The target is a hydrogenase maturation protease from Desulfovibrionales.

Target sequence: MDWSKMFNSRVVVFGCGNVLYADDGIGPALIAALEKDPDVPDDVALLDVGTSIRGLLFDMVLSDKLPERVVVVDAVTQSDREPGEIFEIDVDQMDPKKISDFTLHQFPTTNLLKELRDSTGIDLKILVVQSAYIPEAMEEGLSPTLQAKLPELMAKVKTYF

Starting binder: GEEEREEMRQAAKAALFQIYDNAPSGELQGRLFRQVKAAHLFYRKHGDAAELRRRLREILAQL

Structure prediction before any mutation:
Amino acid sequence: MDWSKMFNSRVVVFGCGNVLYADDGIGPALIAALEKDPDVPDDVALLDVGTSIRGLLFDMVLSDKLPERVVVVDAVTQSDREPGEIFEIDVDQMDPKKISDFTLHQFPTTNLLKELRDSTGIDLKILVVQSAYIPEAMEEGLSPTLQAKLPELMAKVKTYF
Amino acid sequence: GEEEREEMRQAAKAALFQIYDNAPSGELQGRLFRQVKAAHLFYRKHGDAAELRRRLREILAQL
């Protein structure tokens, strides 16, 4: 864990999800791709958090040194979105009953993201990709749909730098 | 020293986990998070570990 980089960077990007379940691995896949990208500034931290973002958010709540911006990247499954569609989520407009649409994997995480922003002043961006395929059994590798969208997702994330 | 500060940070973090897991509403959760943050900040300024532990117990008692 690059703990000090998370707290000393201007922008932190969290890639969320489970690489073992196809499109649920989009967050980690994005981080891996950005790590190879020479255009990523030195003051941007890139963290593959898997399914374990909550403890890191608590570390931020307790820290006296914080980034200016946190970008959370994850997969979603929403009934009115097209597979591969990339869009932002407004944490103030999230319906608690739609928590299953947000693959951060735990209900109280949306409240924690709100509280982090409200208590710290961090500029919070939640960027998501509509999944095309998340299997019941382990299956590594993005669907062709999401693989094709990865360059567009990288470009969008870089607009937050 | 450094070891005590890390121990106190971990104590505050443990309290945040307890609040996260056990608060019955988002409103109470947020209020208690802010109390933990304030108590930890007071510890960072004054170095009084016993006072931090006392405040954390009082905060968790509100669950």
């Amino acid at each position: 864990m690059d703990w000090s980089k998370m707290f000393n960077s201007r922008v932190v990007v969290f890639g969320c999800g489970n690489v073992l379940y196809a499109d649920d691995g989009i967050g980690p896949a994005l981080i891996a791709a950005l790590e190879k990208d020479p255009d990523v500034p030195d003051d941007v931290a890139l963290l593959d958090v898997g399914t374990s973002i909550r403890g890191l958010l608590f570390d931020m709540v307790l820290s006296d040194k914080l980034p200016e911006r946190v970008v959370v990247v994850d997969a979603v499954t929403q009934s009115d979105r097209e597979p591969g569609e990339i869009f932002e989520i407004d944490v103030d407009q999230m319906d608690p009953k739609k928590i299953s649409d947000f693959t951060l994997h735990q209900f109280p995480t949306t409240n924690l993201l709100k509280e982090l922003r409200d208590s710290t002043g961090i500029d919070l961006k939640i960027l998501v990709v509509q999944s095309a395929y998340i299997p019941e059994a382990m299956e590594e590798g993005l669907s062709p749909t999401l693989q094709a969208k990865l360059p567009e997702l990288m470009a969008k994330v870089k607009t937050y730098f | 020293g450094e070891e005590e500060r890390e121990e106190m940070r971990q104590a505050a973090k443990a309290a945040l986990f307890q609040i996260y897991d056990n608060a019955p509403s988002g409103e109470l959760q947020g209020r208690l998070f802010r109390q933990v943050k304030a108590a930890h900040l007071f510890y960072r300024k004054h170095g009084d570990a016993a006072e931090l532990r006392r405040r954390l117990r009082e905060i968790l008692a509100q669950l």

All structures and binding outcomes here are computational predictions, not measurements.

What happens to binding if the binder receives V36A? Predicted binding increases. Val36, in the binder's second helix, only grazes target Leu62, and alanine makes no lasting contact. The smaller side chain may let the helix settle differently: binder Phe33 gains contact with target Val61, while binder Tyr20 leaves target Pro108. This candidate becomes the parent sequence.

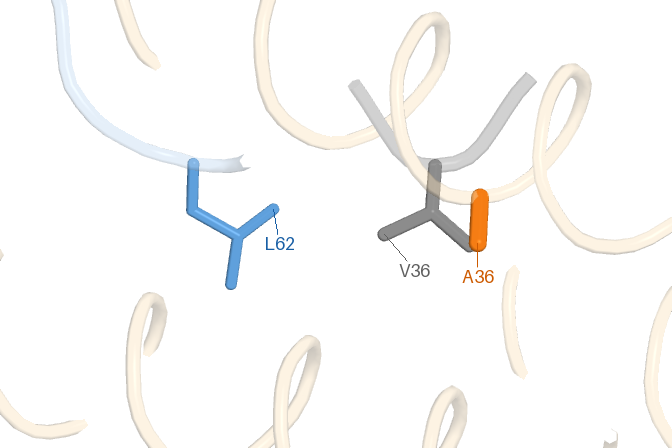
V36A near target Leu62, with the old side chain gray, the new one orange and target residues blue. Throughout, dashed lines are the polar contacts of just the one model drawn; some don't hold up in repeat predictions, and the text doesn't count them.

Does F17E+G26L damage binding? It doesn't; modelled binding improves. In the first helix, binder Phe17 lies against target Arg54, Gly55 and Phe58; glutamate keeps the Phe58 contact and forms a salt bridge with Arg54. In the second, binder Leu26 packs against target Phe107 and Asn111, where glycine offered a backbone hydrogen bond to Asn111. Charge pairing, added packing or both could be responsible, and both replacements are kept.

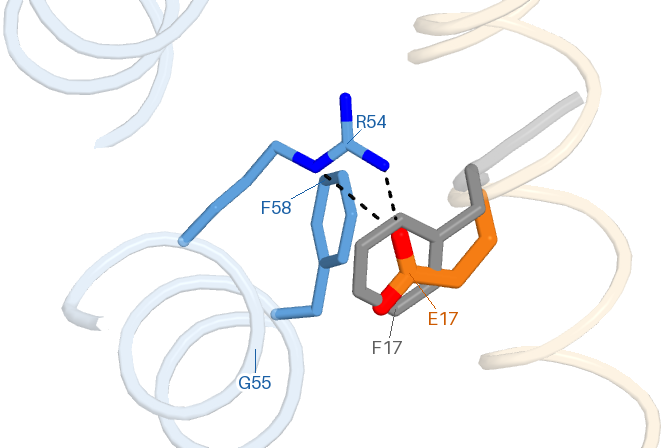
F17E with target Arg54, Gly55 and Phe58.

Up, down, or flat: binding after R44K? Flat, by prediction. Arginine and lysine at this second-helix position both form a salt bridge with target Asp64, which probably makes them interchangeable. Lysine trades packing against Asp64 for a hydrogen bond to the backbone of target Leu62. The parent sequence keeps Arg44.

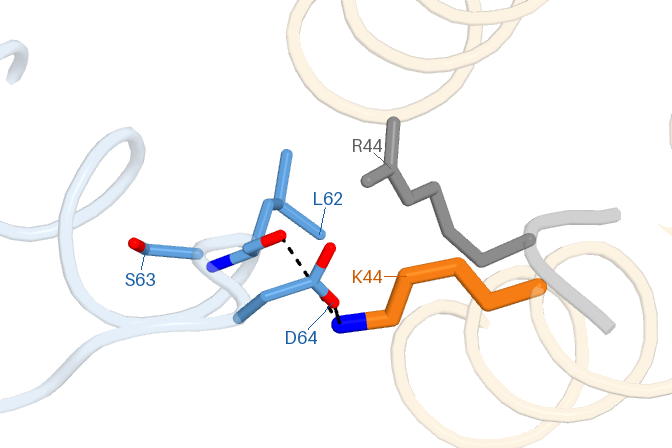
R44K with target Leu62, Ser63 and Asp64.

What verdict would you give R9S+R44M? Unfavourable; predicted binding falls sharply. Binder Arg9, in the first helix, and Arg44 pair with target Asp59 and Asp64 respectively, whereas serine and methionine hardly reach the target. Binder Tyr20 and Leu26 also lose some contacts. Removing two positive charges from beside acidic residues is a plausible cause, though their shares cannot be separated. Neither replacement is kept.

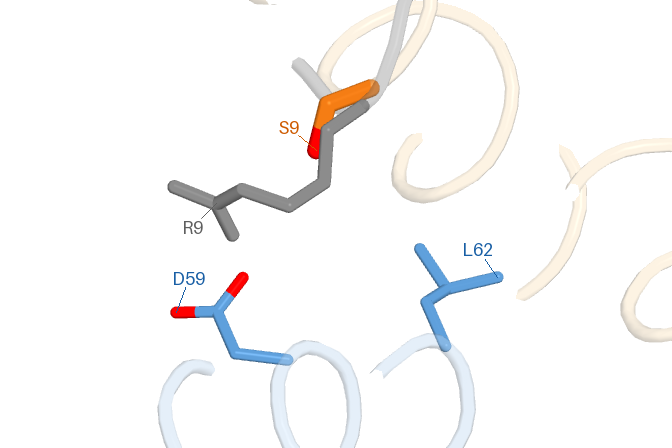
R9S with target Asp59 and Leu62.

How does binding respond to A12E+Q29R? It is predicted to decrease greatly. Glutamate at first-helix position 12 touches target Leu62 as alanine does, but may put a charge in an unwelcoming, nonpolar spot. In the second helix, arginine loses the hydrogen bond from binder Gln29 to target Asn111, and binder Leu26 also slips off Asn111. Either replacement could be at fault, and both are dropped.

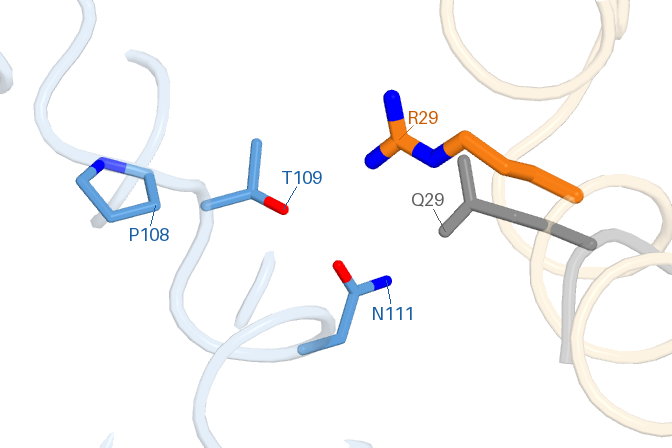
Q29R with target Pro108, Thr109 and Asn111.

Does A12M+K37Y harm binding? It doesn't; computed binding improves. Binder Met12 keeps the contact with target Leu62 using a longer nonpolar side chain. In the second helix, binder Tyr37 retains lysine's contacts with target Val61 and Ser119 and adds Thr120. Fuller coverage at either site may explain the gain, and both replacements enter the parent sequence.

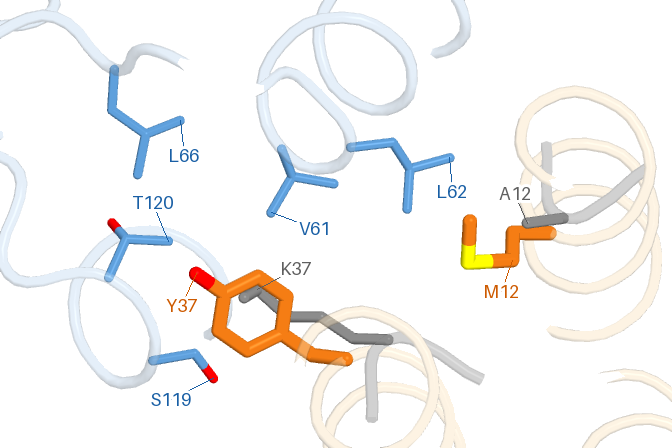
K37Y and A12M with target Val61, Leu62, Leu66, Ser119 and Thr120.

Is binding up, down, or flat after L16F+L26I? The prediction is flat. Binder Leu16, in the first helix, rests on target Phe58 and Leu62, and phenylalanine reaches Val61 as well. Binder Ile26 meets target Asn111 just as leucine does. Both appear to be comparable hydrophobic substitutes, and the parent sequence stands.

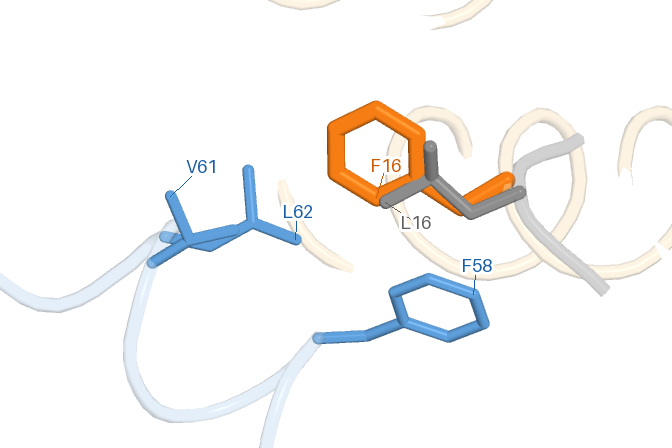
L16F with target Phe58, Val61 and Leu62.

How would you judge L16V+G30R? Unfavourable; modelled binding drops steeply. The shorter binder Val16 still touches target Phe58 but loses Leu62. Binder Gly30, in the second helix, skims target Asn111 and Glu115, while arginine there brings a positive charge close to target Lys114. Lost packing and repulsion may both contribute, and the candidate is discarded.

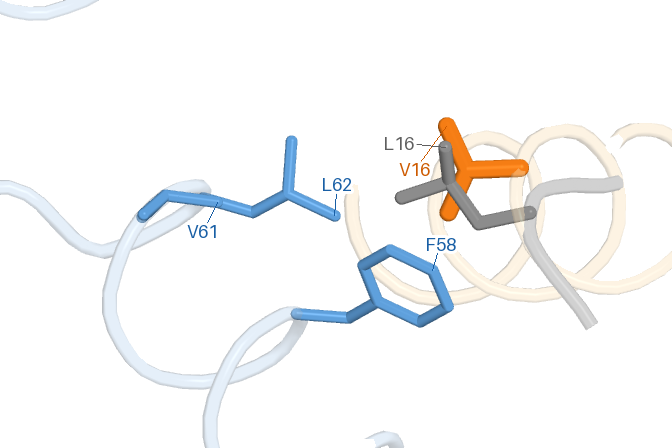
L16V with target Phe58, Val61 and Leu62.

What happens to binding with Y20F? It is expected to stay put. At this first-helix position, either ring packs against target Arg54, Phe58 and Leu112, suggesting that the tyrosine hydroxyl adds little. The parent sequence retains Tyr20.

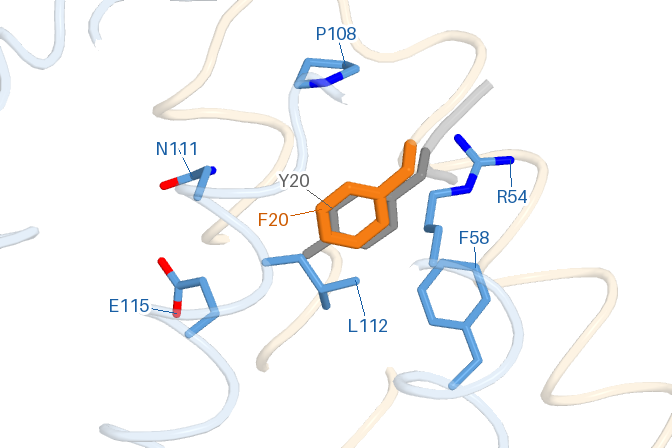
Y20F amid target residues including Arg54, Phe58 and Leu112.

Does Y20R damage binding? It does; predicted binding suffers badly. The modelled placement is too uncertain for any new contacts to explain this. Chemically, exchanging a ring for a positive charge beside target Arg54 and the nonpolar Phe58 and Leu112 seems a poor match. Binder Tyr20 stays.

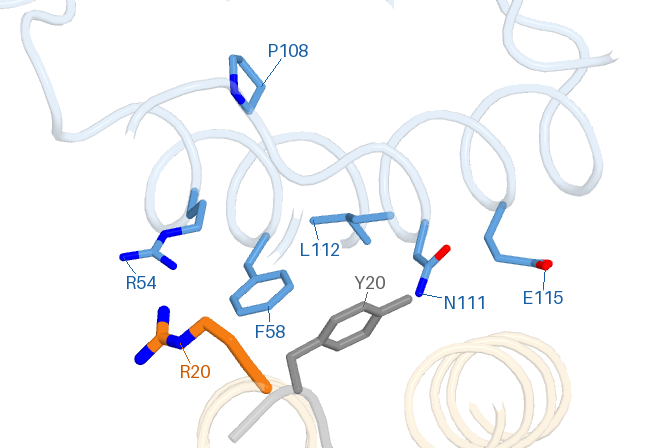
Y20R amid target residues including Arg54, Phe58 and Leu112.

Up, down, or flat: binding after Y20M+Q29N? Far down, in the prediction. Binder Met20 keeps tyrosine's partners and adds target Pro108, and binder Asn29 still hydrogen-bonds to target Asn111, so the contacts do not explain the loss. A flat ring at position 20 or glutamine's longer reach at 29 may matter. Neither replacement is carried forward.

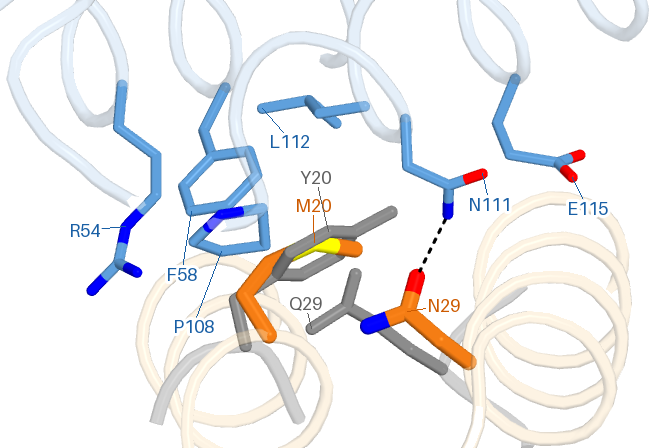
Y20M and Q29N with target Arg54, Phe58, Pro108, Asn111, Leu112 and Glu115.

What is your verdict on E17A+R34A? Unfavourable; computed binding goes down. Two salt bridges disappear: binder Glu17 to target Arg54, and binder Arg34, in the second helix, to target Glu115. Binder Lys13 also loses its packing against target Gly55, Phe58 and Asp59. The missing charge pairs are a likely cause, and the parent sequence is unchanged.

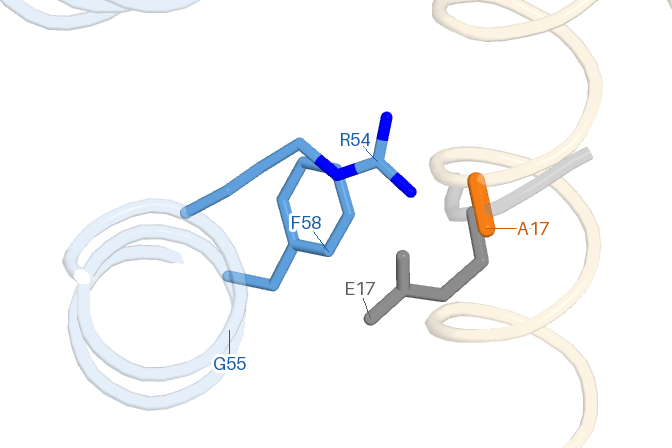
E17A with target Arg54, Gly55 and Phe58.

What does introducing R31E+R44K do to binding? Predicted binding holds steady. Second-helix position 31 has no lasting target contact with either charge. Binder Lys44 this time only brushes target Ser63 and Asp64, without arginine's salt bridge, so a nearby positive charge may be enough. The candidate is not adopted.

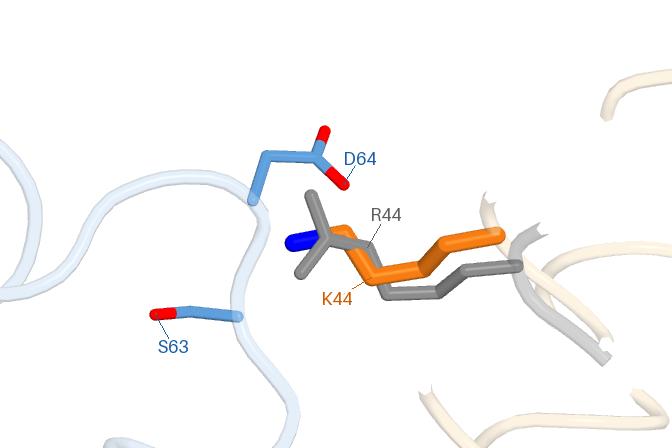
R44K with target Ser63 and Asp64.

Does L16I+L26M weaken binding? It does; modelled binding suffers greatly. Binder Ile16 still meets target Phe58 and Leu62, and binder Met26 keeps target Asn111 while adding Pro96. Binder Tyr20 loses target Arg54, but the contacts hardly account for so large a drop. Isoleucine, like valine, branches next to the backbone and may fit this helical position poorly. Both replacements are dropped.

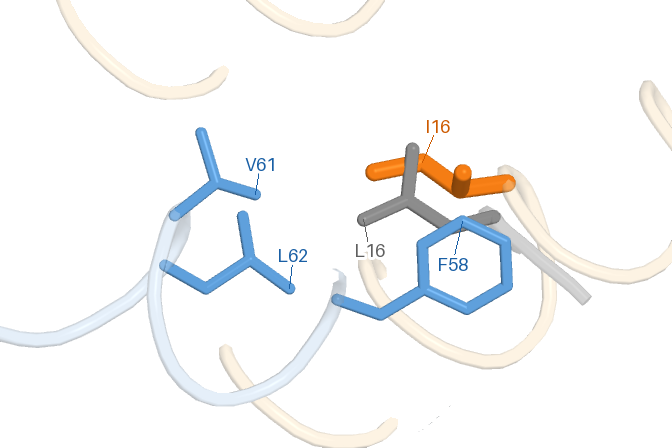
L16I with target Phe58, Val61 and Leu62.

Does binding go up, go down, or stay flat after R34Y? Down, by prediction. Binder Arg34 forms a salt bridge with target Glu115, whereas tyrosine merely grazes target Ser119. Because this replacement comes alone, it points more directly to the value of that charge pair. The parent sequence keeps Arg34.

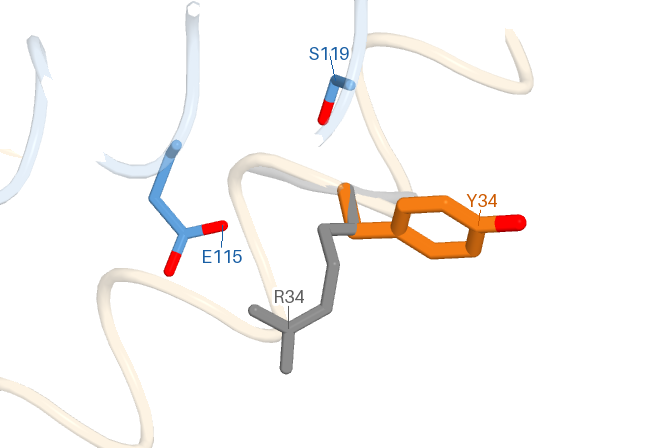
R34Y with target Glu115 and Ser119.

What verdict does M12Q+L16M earn? Neutral; computed binding is flat. Binder Gln12 maintains the contact with target Leu62, while binder Met16 covers target Phe58 and Leu62 and adds Val61. Binder Phe33 also gains target Phe58. These flexible, uncharged side chains seem to preserve the packing, and the parent sequence stays as it is.

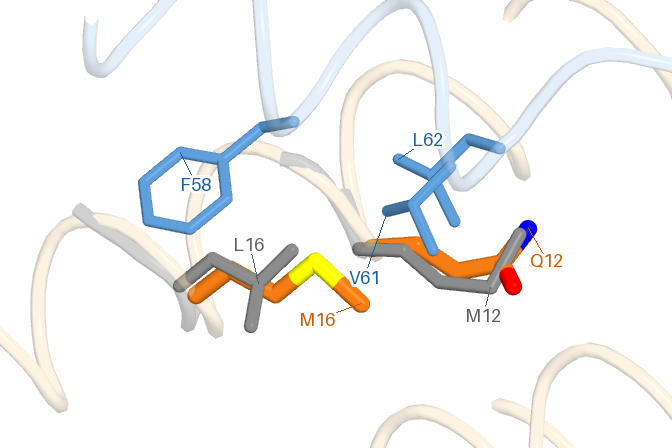
L16M and M12Q with target Phe58, Val61 and Leu62.

What becomes of binding with K13L+D21F? It is predicted to decrease sharply. In the first helix, binder Lys13 pairs with target Asp59, and binder Asp21 with target Arg54. Leucine instead lies against target Phe58 and Leu62, and phenylalanine against Arg54, while binder Tyr20 loses Phe58. The new packing apparently cannot make up for two salt bridges, and the candidate is set aside.

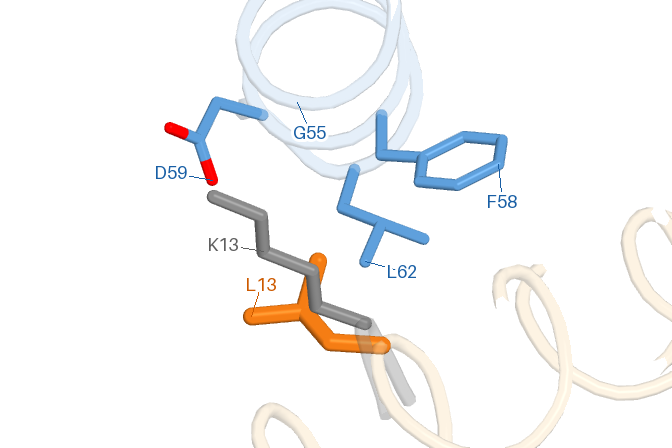
K13L with target Gly55, Phe58, Asp59 and Leu62.

Does R9H hurt binding? It doesn't; predicted binding is stable. In this parent sequence, Arg9 makes only glancing contact with target Leu62, so there may be little to lose. Histidine hydrogen-bonds to target Asp59 and packs against it and Leu62, without a clear benefit. Binder Arg9 remains.

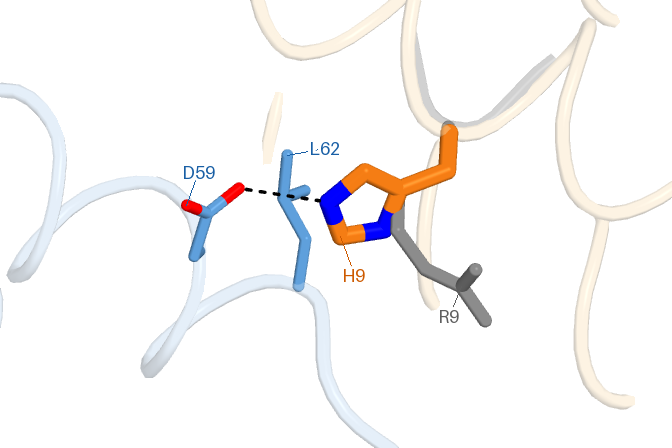
R9H with target Asp59 and Leu62.

The best design overall carries A12M+F17E+G26L+V36A+K37Y. It is predicted to bind far better than the starting binder, and its interface is modelled with confidence.

Final binder: GEEEREEMRQAMKAALEQIYDNAPSLELQGRLFRQAYAAHLFYRKHGDAAELRRRLREILAQL

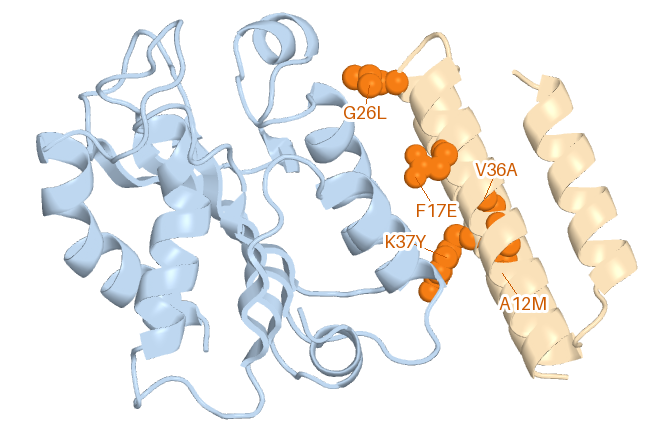
The final complex, with the target pale blue, the binder pale orange and side chains that differ from the start as orange spheres.

The predictions favor hydrophobic coverage of target Phe58, Val61, Leu62 and Leu112, supplied by binder Met12, Leu16, Tyr20, Phe33 and Tyr37, with His40 also touching Leu62. Binder position 20 suits an aromatic ring, and position 16 accepts leucine, phenylalanine or methionine in the combinations tried. Alanine is preferred to valine at 36, while binder Leu26 and Gln29 together hold target Asn111.

Around that patch, they favor complementary charges: binder Glu17 and Asp21 for target Arg54, binder Lys13 for target Asp59, binder Arg34 for target Glu115, and arginine or lysine at binder position 44 for target Asp64.

They argue most directly against arginine at binder position 20 and tyrosine at 34. With less certainty, since these replacements come in pairs, they also discourage valine or isoleucine at 16, glutamate at 12, arginine at 29 or 30, and exchanging salt-bridging residues for uncharged ones.